# Interface mutations in a nanobody designed against a GntR-family regulator

The target was a GntR-family regulatory protein from Micromonosporaceae, possibly a single domain of it.

Target sequence: MPAYTKKQRLIDTLTQRIESGEYPPGAKLPSGTELCAEFDVSRQVVRSAIDWLKARGLVEGAPGAGVFVRAQDPH

The site centred on the end of a helix and the loop following it. The binder was a nanobody (VHH).

Starting sequence: QVQLQESGGGLVQAGGSLRLSCAASGNTSNIRASGWYRQAPGKEREFVAGITSSGKINYADSVKGRFTISRDNAKNTVYLQMNSLKPEDTAVYYCAVIVPRSGGGIGRYTYWGQGTQVTVSS

Here is the predicted structure of the unmutated complex.
Amino acid sequence: MPAYTKKQRLIDTLTQRIESGEYPPGAKLPSGTELCAEFDVSRQVVRSAIDWLKARGLVEGAPGAGVFVRAQDPH
Amino acid sequence: QVQLQESGGGLVQAGGSLRLSCAASGNTSNIRASGWYRQAPGKEREFVAGITSSGKINYADSVKGRFTISRDNAKNTVYLQMNSLKPEDTAVYYCAVIVPRSGGGIGRYTYWGQGTQVTVSS
Repeated sequence: MPAYTKKQRLIDTLTQRIESGEYPPGAKLPSGTELCAEFDVSRQVVRSAIDWLKARGLVEGAPGAGVFVRAQDPH
Repeated sequence: QVQLQESGGGLVQAGGSLRLSCAASGNTSNIRASGWYRQAPGKEREFVAGITSSGKINYADSVKGRFTISRDNAKNTVYLQMNSLKPEDTAVYYCAVIVPRSGGGIGRYTYWGQGTQVTVSS
């Protein structure tokens, strides 16, 4: 197995929280500052993880309001 | 299938309190999370509060400190205690539950109740 990156651990954790309903549809994710603090990662790592989650349709941004779990049933 | 029935809505003056209930029936064993959403006329539905089967809780920023979600597993019932109500809390409140997608894949399925009206007068 390739080594786990800080980015991949962040992605996996956020994905698990979304799928378990800890972050339910329509819920706001913690801010970038909060995620940096929680995961001890740079803002660039957080941005990369959020962009990955957006690309997979798990979250969406609302300008000026933050990042939210997509309300649509993905399947 | 899961069926959801909300109750406890009504008319209340600003500053008042209400408690909403959501009773779940049917195939409730696979519920991962339960929660509350609301929709005011002419607005999109918004998330209010949620609680997972493991007890983790999430609130929308607009209700933090005023609303409390809780659960009674013996009754398959989720509650929303709404304190310090404001006219902008006026909406139809919907209960929702998240279950695993059938077939064991990644993803989730959401069931919705019919809604209960909350009206907060000034």

All structures and binding effects described here were computed, not measured. Residues were numbered sequentially along each chain, without an antibody scheme.

Initially, binder Arg32, Tyr37, Asn58 and Arg108 hydrogen-bonded to the target backbone at Glu19, Pro25, Glu22 and Arg70, respectively, and binder Lys56 formed a salt bridge with target Glu22. Each variant was built on, and compared with, the best design so far, termed the incumbent.

## 1. p.Thr52Leu

With p.Thr52Leu included, the binder was predicted to track the incumbent closely. In CDR2, leucine lay against target Gly21 and Glu22, as threonine had, suggesting that the hydroxyl was dispensable. Contacts gained by CDR3 accompanied losses at binder Ala33 and Phe47. Thr52 was retained.

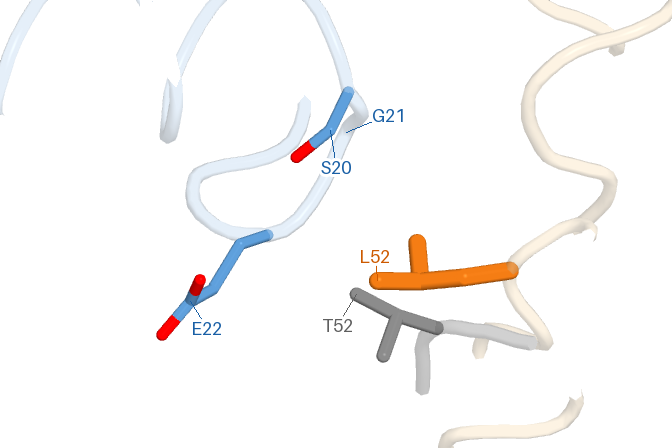
Binder p.Thr52Leu beside target Ser20, Gly21 and Glu22, with the old side chain gray, the new one orange and target residues blue. Dashes in these pictures mark polar contacts in a single prediction; a bond that most other predictions lack is treated as absent in the text.

## 2. p.Ile98Val

The computed binding call for p.Ile98Val was a loss. Ile98 in CDR3 had rested on target Pro24 and Pro25, whereas the variant could not be docked reliably. Valine, one carbon smaller, may have fallen short of these nonpolar rings. The incumbent stood.

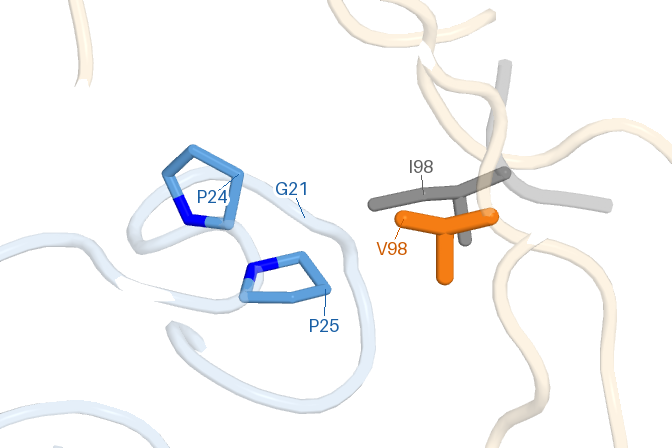
Binder p.Ile98Val beside target Gly21, Pro24 and Pro25.

## 3. p.Thr52Gln + p.Arg108Ser + p.Tyr109Phe

The p.Thr52Gln + p.Arg108Ser + p.Tyr109Phe variant's predicted engagement with the target faded, and it was discarded. No dependable binding mode emerged. Binder Thr52 had contacted target Gly21 and Glu22, and Arg108 had bonded to the target Arg70 backbone, while Tyr109 had no stable partner. The three effects could not be separated.

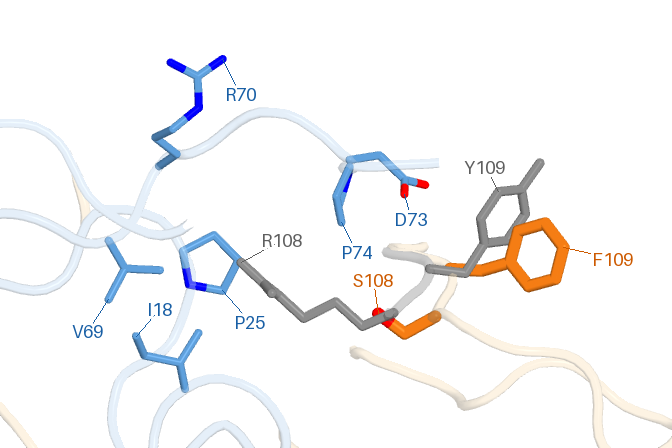
Binder p.Arg108Ser + p.Tyr109Phe, overlaid on the earlier pose, near target Ile18, Pro25, Arg70 and Pro74.

## 4. p.Ile98Leu + p.Gly105Val + p.Ile106Phe

Carrying p.Ile98Leu + p.Gly105Val + p.Ile106Phe in CDR3, the binder was expected to outbind the incumbent, and replaced it. Whereas Ile106 had only grazed target Glu19, Phe106 packed against Glu19 and target Leu58. Position 98 left the target prolines and merely brushed Glu19 to Gly21; position 105 still made no lasting contact.

The binder shifted, losing its Arg108 bond to target Arg70. The broad aromatic ring plausibly covered more nonpolar surface, but no variant isolated its contribution.

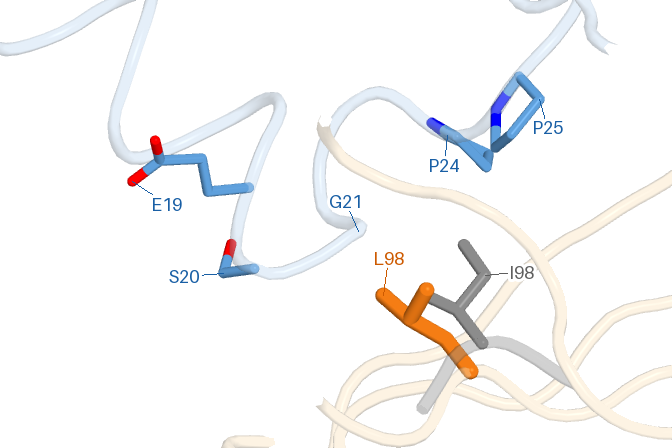
Binder p.Ile98Leu near target Glu19, Ser20, Gly21, Pro24 and Pro25.

## 5. p.Arg108Asn

The computed binding call for p.Arg108Asn was a large gain, making this the new incumbent. Arg108 in CDR3 had by then only skimmed target Gln72. Asn108 instead packed against target Glu19 and hydrogen-bonded to its backbone, a role that probably suited a short amide better than a long, flexible cation.

The binder repositioned: Arg32, Leu98 and Phe106 gained packing on target Glu19, Pro25 and Thr15, respectively, while Phe47 and Thr52 shed some contacts.

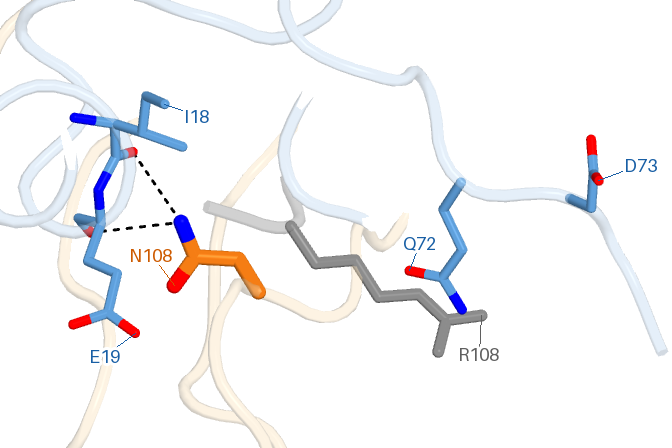
Binder p.Arg108Asn near target Ile18, Glu19, Gln72 and Asp73.

## 6. p.Tyr109His

The p.Tyr109His variant's modelled engagement with the target remained steady. Both rings made only marginal contact with target Gln72, so this CDR3 side chain apparently contributed little in that pose. Tyr109 was kept.

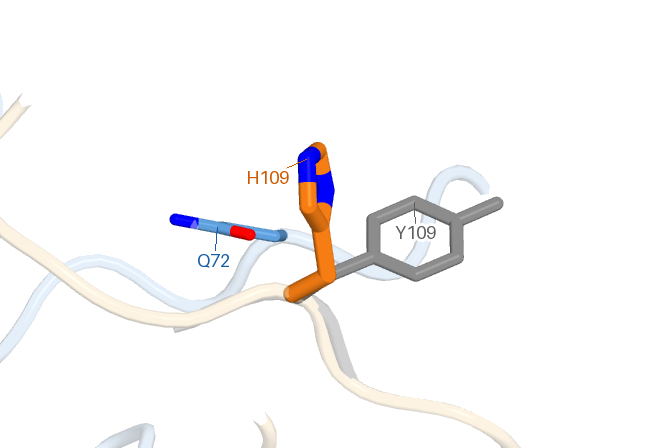
Binder p.Tyr109His beside target Gln72.

## 7. p.Asn108Ser

With p.Asn108Ser included, the binder was predicted to underperform the incumbent by a wide margin. Serine lost asparagine's packing and hydrogen bond at target Glu19, only grazing that residue and Gln72. Although polar, it was probably too short to substitute. A new bond from binder Arg32 to the Glu19 backbone did not compensate, and Asn108 stayed.

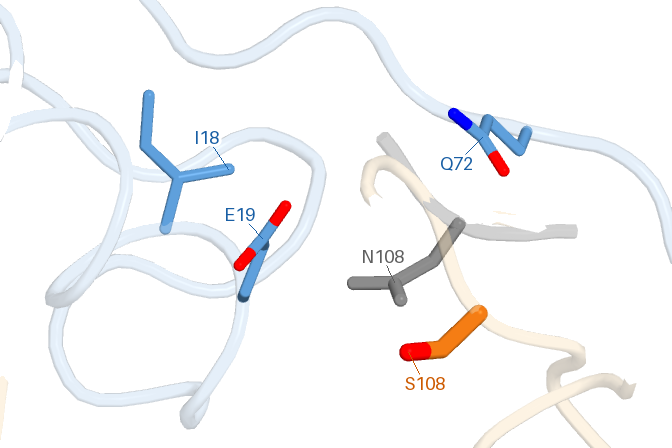
Binder p.Asn108Ser near target Ile18, Glu19 and Gln72.

## 8. p.Arg32Ile + p.Asn58Tyr + p.Gly107Arg

The computed binding call for p.Arg32Ile + p.Asn58Tyr + p.Gly107Arg was a large loss. The variant gave no trustworthy complex and was dropped. All three binder positions had been engaged: Arg32 lay against target Glu19, Asn58 bonded to the target Glu22 backbone, and Gly107 bonded to Glu19 through its own backbone. Replacing glycine may have crowded CDR3, although any of the mutations could have contributed.

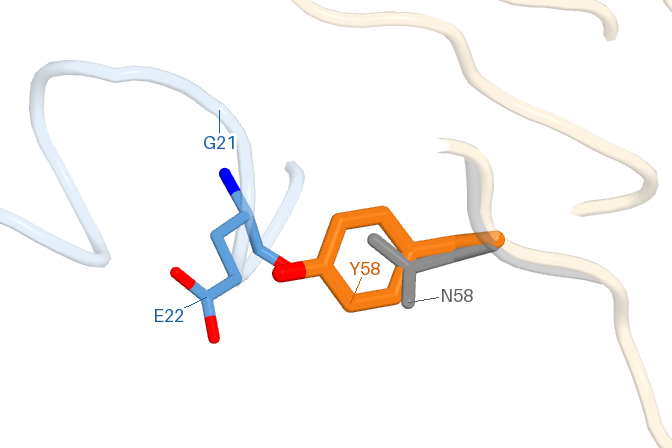
Binder p.Asn58Tyr, overlaid on the earlier pose, beside target Gly21 and Glu22.

## 9. p.Ala33Lys

The p.Ala33Lys variant's predicted engagement with the target faded sharply. Ala33 in CDR1 had sat in light contact with target Ser20 and Gly21, and with lysine the binder could not be placed reliably. A long, charged side chain presumably lacked room at the helix end. Alanine was retained.

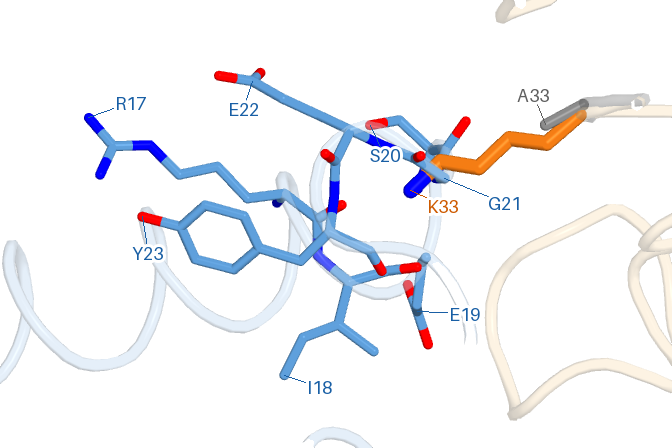
Binder p.Ala33Lys, overlaid on the earlier pose, near target Arg17 through Tyr23.

## 10. p.Thr110Val

With p.Thr110Val included, the binder was expected to outbind the incumbent, and the mutation was carried forward. Thr110 in CDR3 had only brushed target Pro25 and Gln72. Val110 packed against target Pro25 and Ala71 and formed a backbone-to-backbone hydrogen bond with Gln72.

Exchanging a hydroxyl for a methyl preserved the shape while probably better matching this nonpolar patch. Binder Arg101 and Tyr111 also gained contacts with target Gln72 and Pro74, respectively.

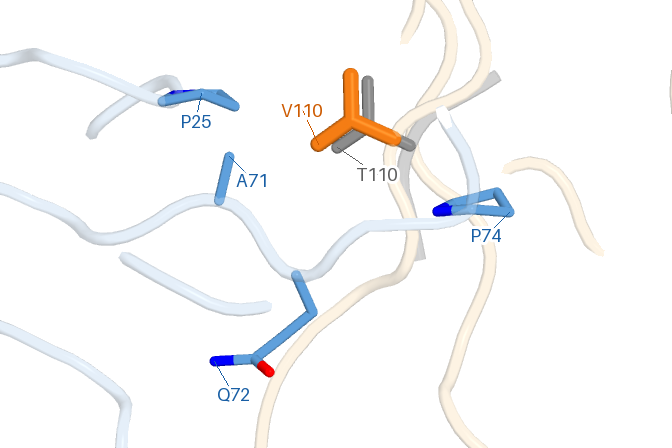
Binder p.Thr110Val near target Pro25, Ala71, Gln72 and Pro74.

## 11. p.Asn58Tyr + p.Tyr109His + p.Val110Gln

The computed binding call for p.Asn58Tyr + p.Tyr109His + p.Val110Gln was a large loss, leaving the incumbent in place. In a shifted pose, Tyr58 in CDR2 kept the bond to the target Glu22 backbone and added packing on Glu22, Tyr23, Pro24 and Ala27.

However, binder position 109 exchanged its packing on target Gln72 and Pro74 for a backbone hydrogen bond to Gln72. Binder Gln110 still touched target Pro25 but lost Ala71 and the Gln72 bond. Disruption of CDR3 may have outweighed the added CDR2 contacts.

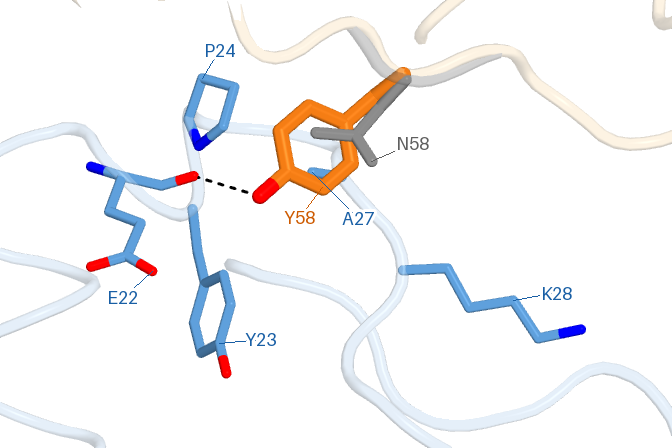
Binder p.Asn58Tyr near target Glu22, Tyr23, Pro24 and Ala27, with the old binder overlaid on the new pose.

## 12. p.Asn108Leu + p.Tyr109His + p.Tyr111Met

The p.Asn108Leu + p.Tyr109His + p.Tyr111Met variant's modelled engagement with the target faded, and it was rejected. In the incumbent, Asn108 bonded to the target backbone at Ile18, Glu19 and Gln72; leucine, similar in size but nonpolar, retained only packing on Glu19. Binder His109 kept target Pro74 but lost Gln72, and Met111 lost Pro74. The missing hydrogen bonds were a plausible cause, though not tested alone.

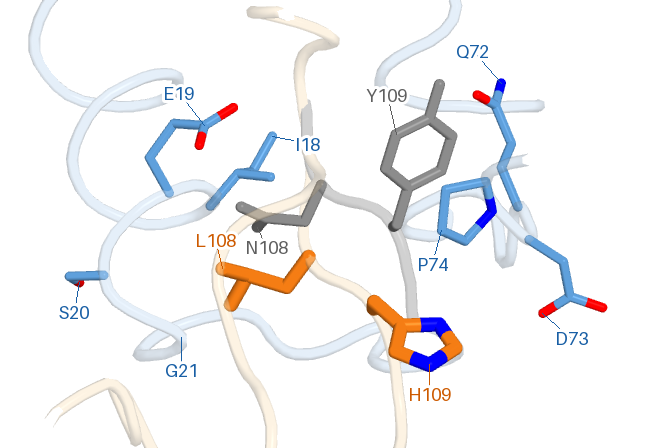
Binder p.Asn108Leu + p.Tyr109His near target Ile18, Glu19, Gln72 and Pro74.

## 13. p.Arg32Asn

With p.Arg32Asn included, the binder was predicted to underperform the incumbent. Arg32 in CDR1 had packed against target Glu19 and formed a salt bridge with it. The shorter, neutral asparagine offered only a bond to the Glu19 backbone, and binder Asn108 lost its bond to target Ile18. Arginine's reach and charge appeared useful, and it was kept.

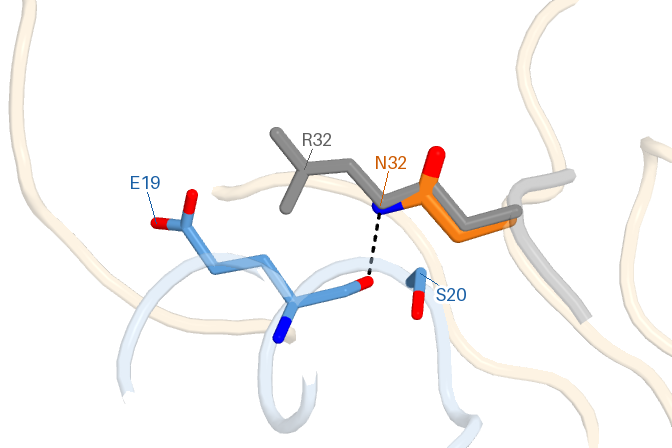
Binder p.Arg32Asn beside target Glu19 and Ser20.

## 14. p.Arg32Lys + p.Arg101Ser + p.Tyr111Asn

The computed binding call for p.Arg32Lys + p.Arg101Ser + p.Tyr111Asn was a loss, and the incumbent stood. Despite its positive charge, Lys32 replaced the salt bridge and packing at target Glu19 with a bond to its backbone. Binder Ser101 and Asn111, both smaller than their predecessors, lost target Gln72 and Pro74, respectively.

The pose shifted, also costing contacts at binder Phe106, Gly107 and Asn108. No single mutation could be held responsible.

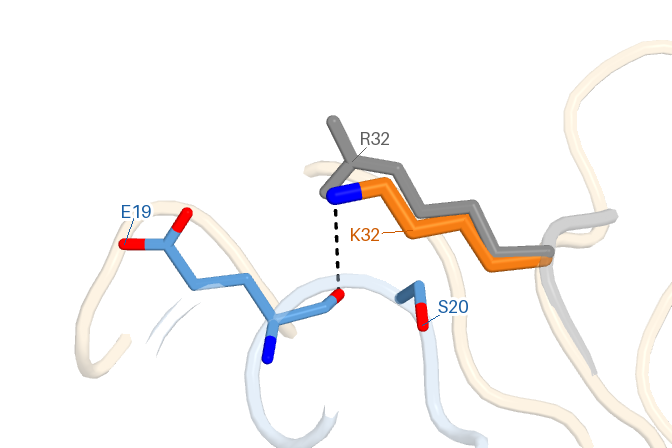
Binder p.Arg32Lys beside target Glu19 and Ser20, with the old binder overlaid on the new pose.

## 15. p.Phe106Trp

The p.Phe106Trp variant's predicted engagement with the target remained steady. In CDR3, tryptophan covered the same target residues as phenylalanine: Thr15, Trp52, Arg56 and Leu58. This largely hydrophobic patch seemed to accept either aromatic ring without rewarding the extra bulk. Phe106 was retained.

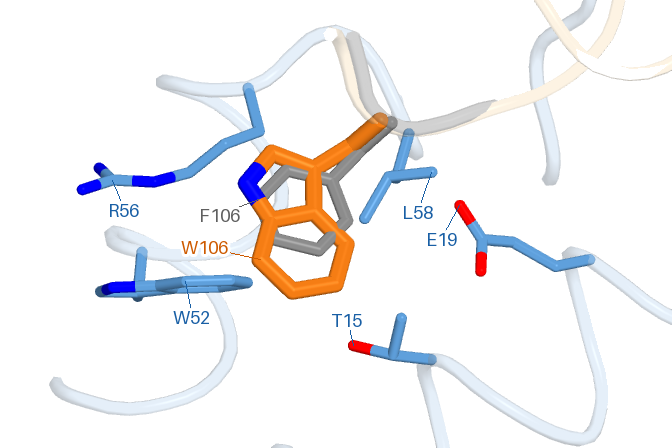
Binder p.Phe106Trp near target Thr15, Glu19, Trp52, Arg56 and Leu58.

## 16. p.Arg32Tyr + p.Ala33Tyr + p.Thr52Val

Carrying p.Arg32Tyr + p.Ala33Tyr + p.Thr52Val, the binder was expected to fall far below the incumbent, and was set aside. No reliable complex was obtained. The mutations removed the charge paired with target Glu19, added bulk beside target Ser20 and Gly21, and altered the threonine resting on Gly21. The first two echoed p.Arg32Asn and p.Ala33Lys, but individual effects were unresolved.

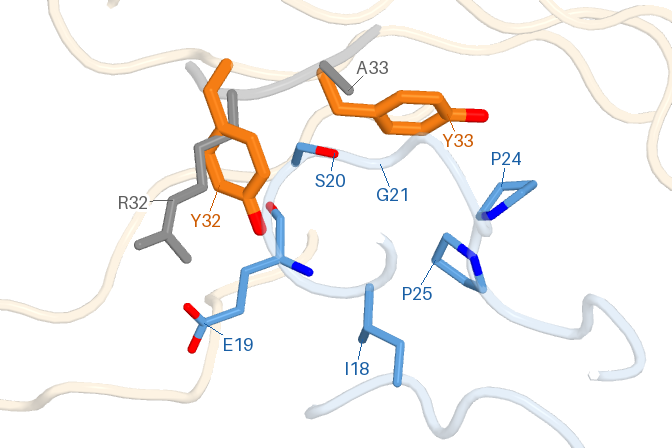
Binder p.Arg32Tyr + p.Ala33Tyr, overlaid on the earlier pose, near target Glu19, Ser20, Gly21 and Pro25.

## 17. p.Thr52Gln

The computed binding call for p.Thr52Gln was a large loss, so threonine stayed. Glutamine kept the contact with target Gly21 and added Ser20. However, binder Lys56 lost its packing on target Glu22, and binder Asn58 and Asn108 lost their bonds to the target backbone at Glu22 and Ile18, respectively. Since leucine had been tolerated, albeit in the starting design, glutamine's length and polarity may have mattered more than bulk alone.

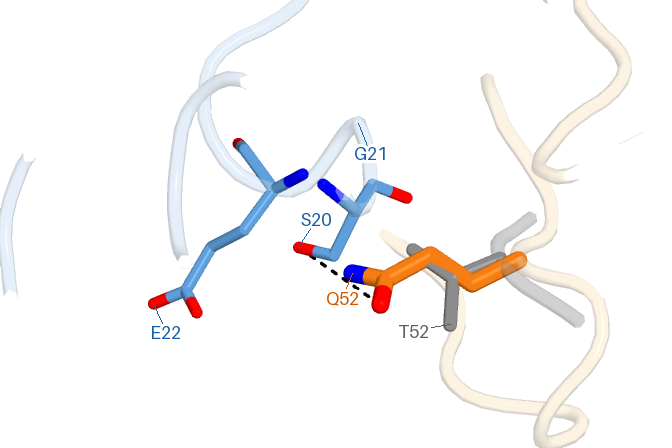
Binder p.Thr52Gln beside target Ser20, Gly21 and Glu22.

## Final design

The best design was variant 10, carrying p.Ile98Leu + p.Gly105Val + p.Ile106Phe + p.Arg108Asn + p.Thr110Val, all in CDR3. It was predicted to bind far better than the starting design, with a confidently modelled interface.

Final sequence: QVQLQESGGGLVQAGGSLRLSCAASGNTSNIRASGWYRQAPGKEREFVAGITSSGKINYADSVKGRFTISRDNAKNTVYLQMNSLKPEDTAVYYCAVLVPRSGGVFGNYVYWGQGTQVTVSS

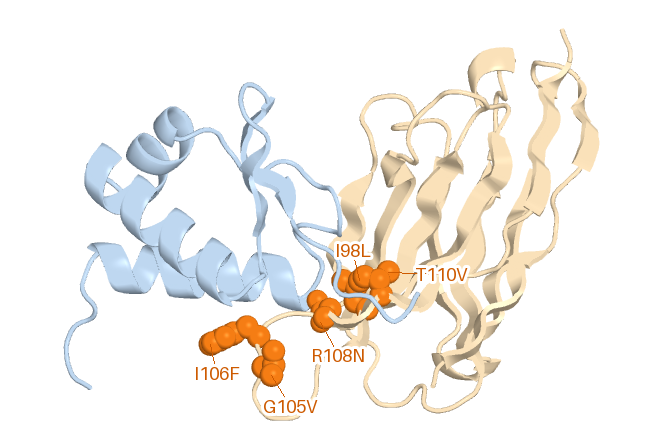
The final complex, with the target pale blue, the binder pale orange and side chains differing from the start as orange spheres.

## What the predictions favored

The predictions favored a CDR3 that combined backbone recognition with nonpolar packing. The clearest preferences were a short amide at binder 108, bonding to the target backbone at Ile18 and Glu19, and a compact hydrophobic valine at 110, against target Pro25 and Ala71. Either phenylalanine or tryptophan at binder 106 suited the patch around target Trp52 and Leu58. Binder Leu98 rested on target Pro25, Gly107 bonded to Glu19, and Arg101, Tyr109 and Tyr111 lined target Gln72 and Pro74.

Outside CDR3, the models favored arginine at binder 32 to pair with target Glu19, a small residue at 33, and threonine at 52, where leucine was tolerated early on. Binder Lys56 and Asn58 held target Glu22, while framework Tyr37 and Phe47 met target Pro25 and Pro24, although these four were never mutated singly.

The predictions argued against valine at binder 98, serine at 108, asparagine at 32, and long polar side chains at 33 or 52, facing target Ser20 and Gly21. Added contacts were no guarantee of improvement when established hydrogen bonds were lost.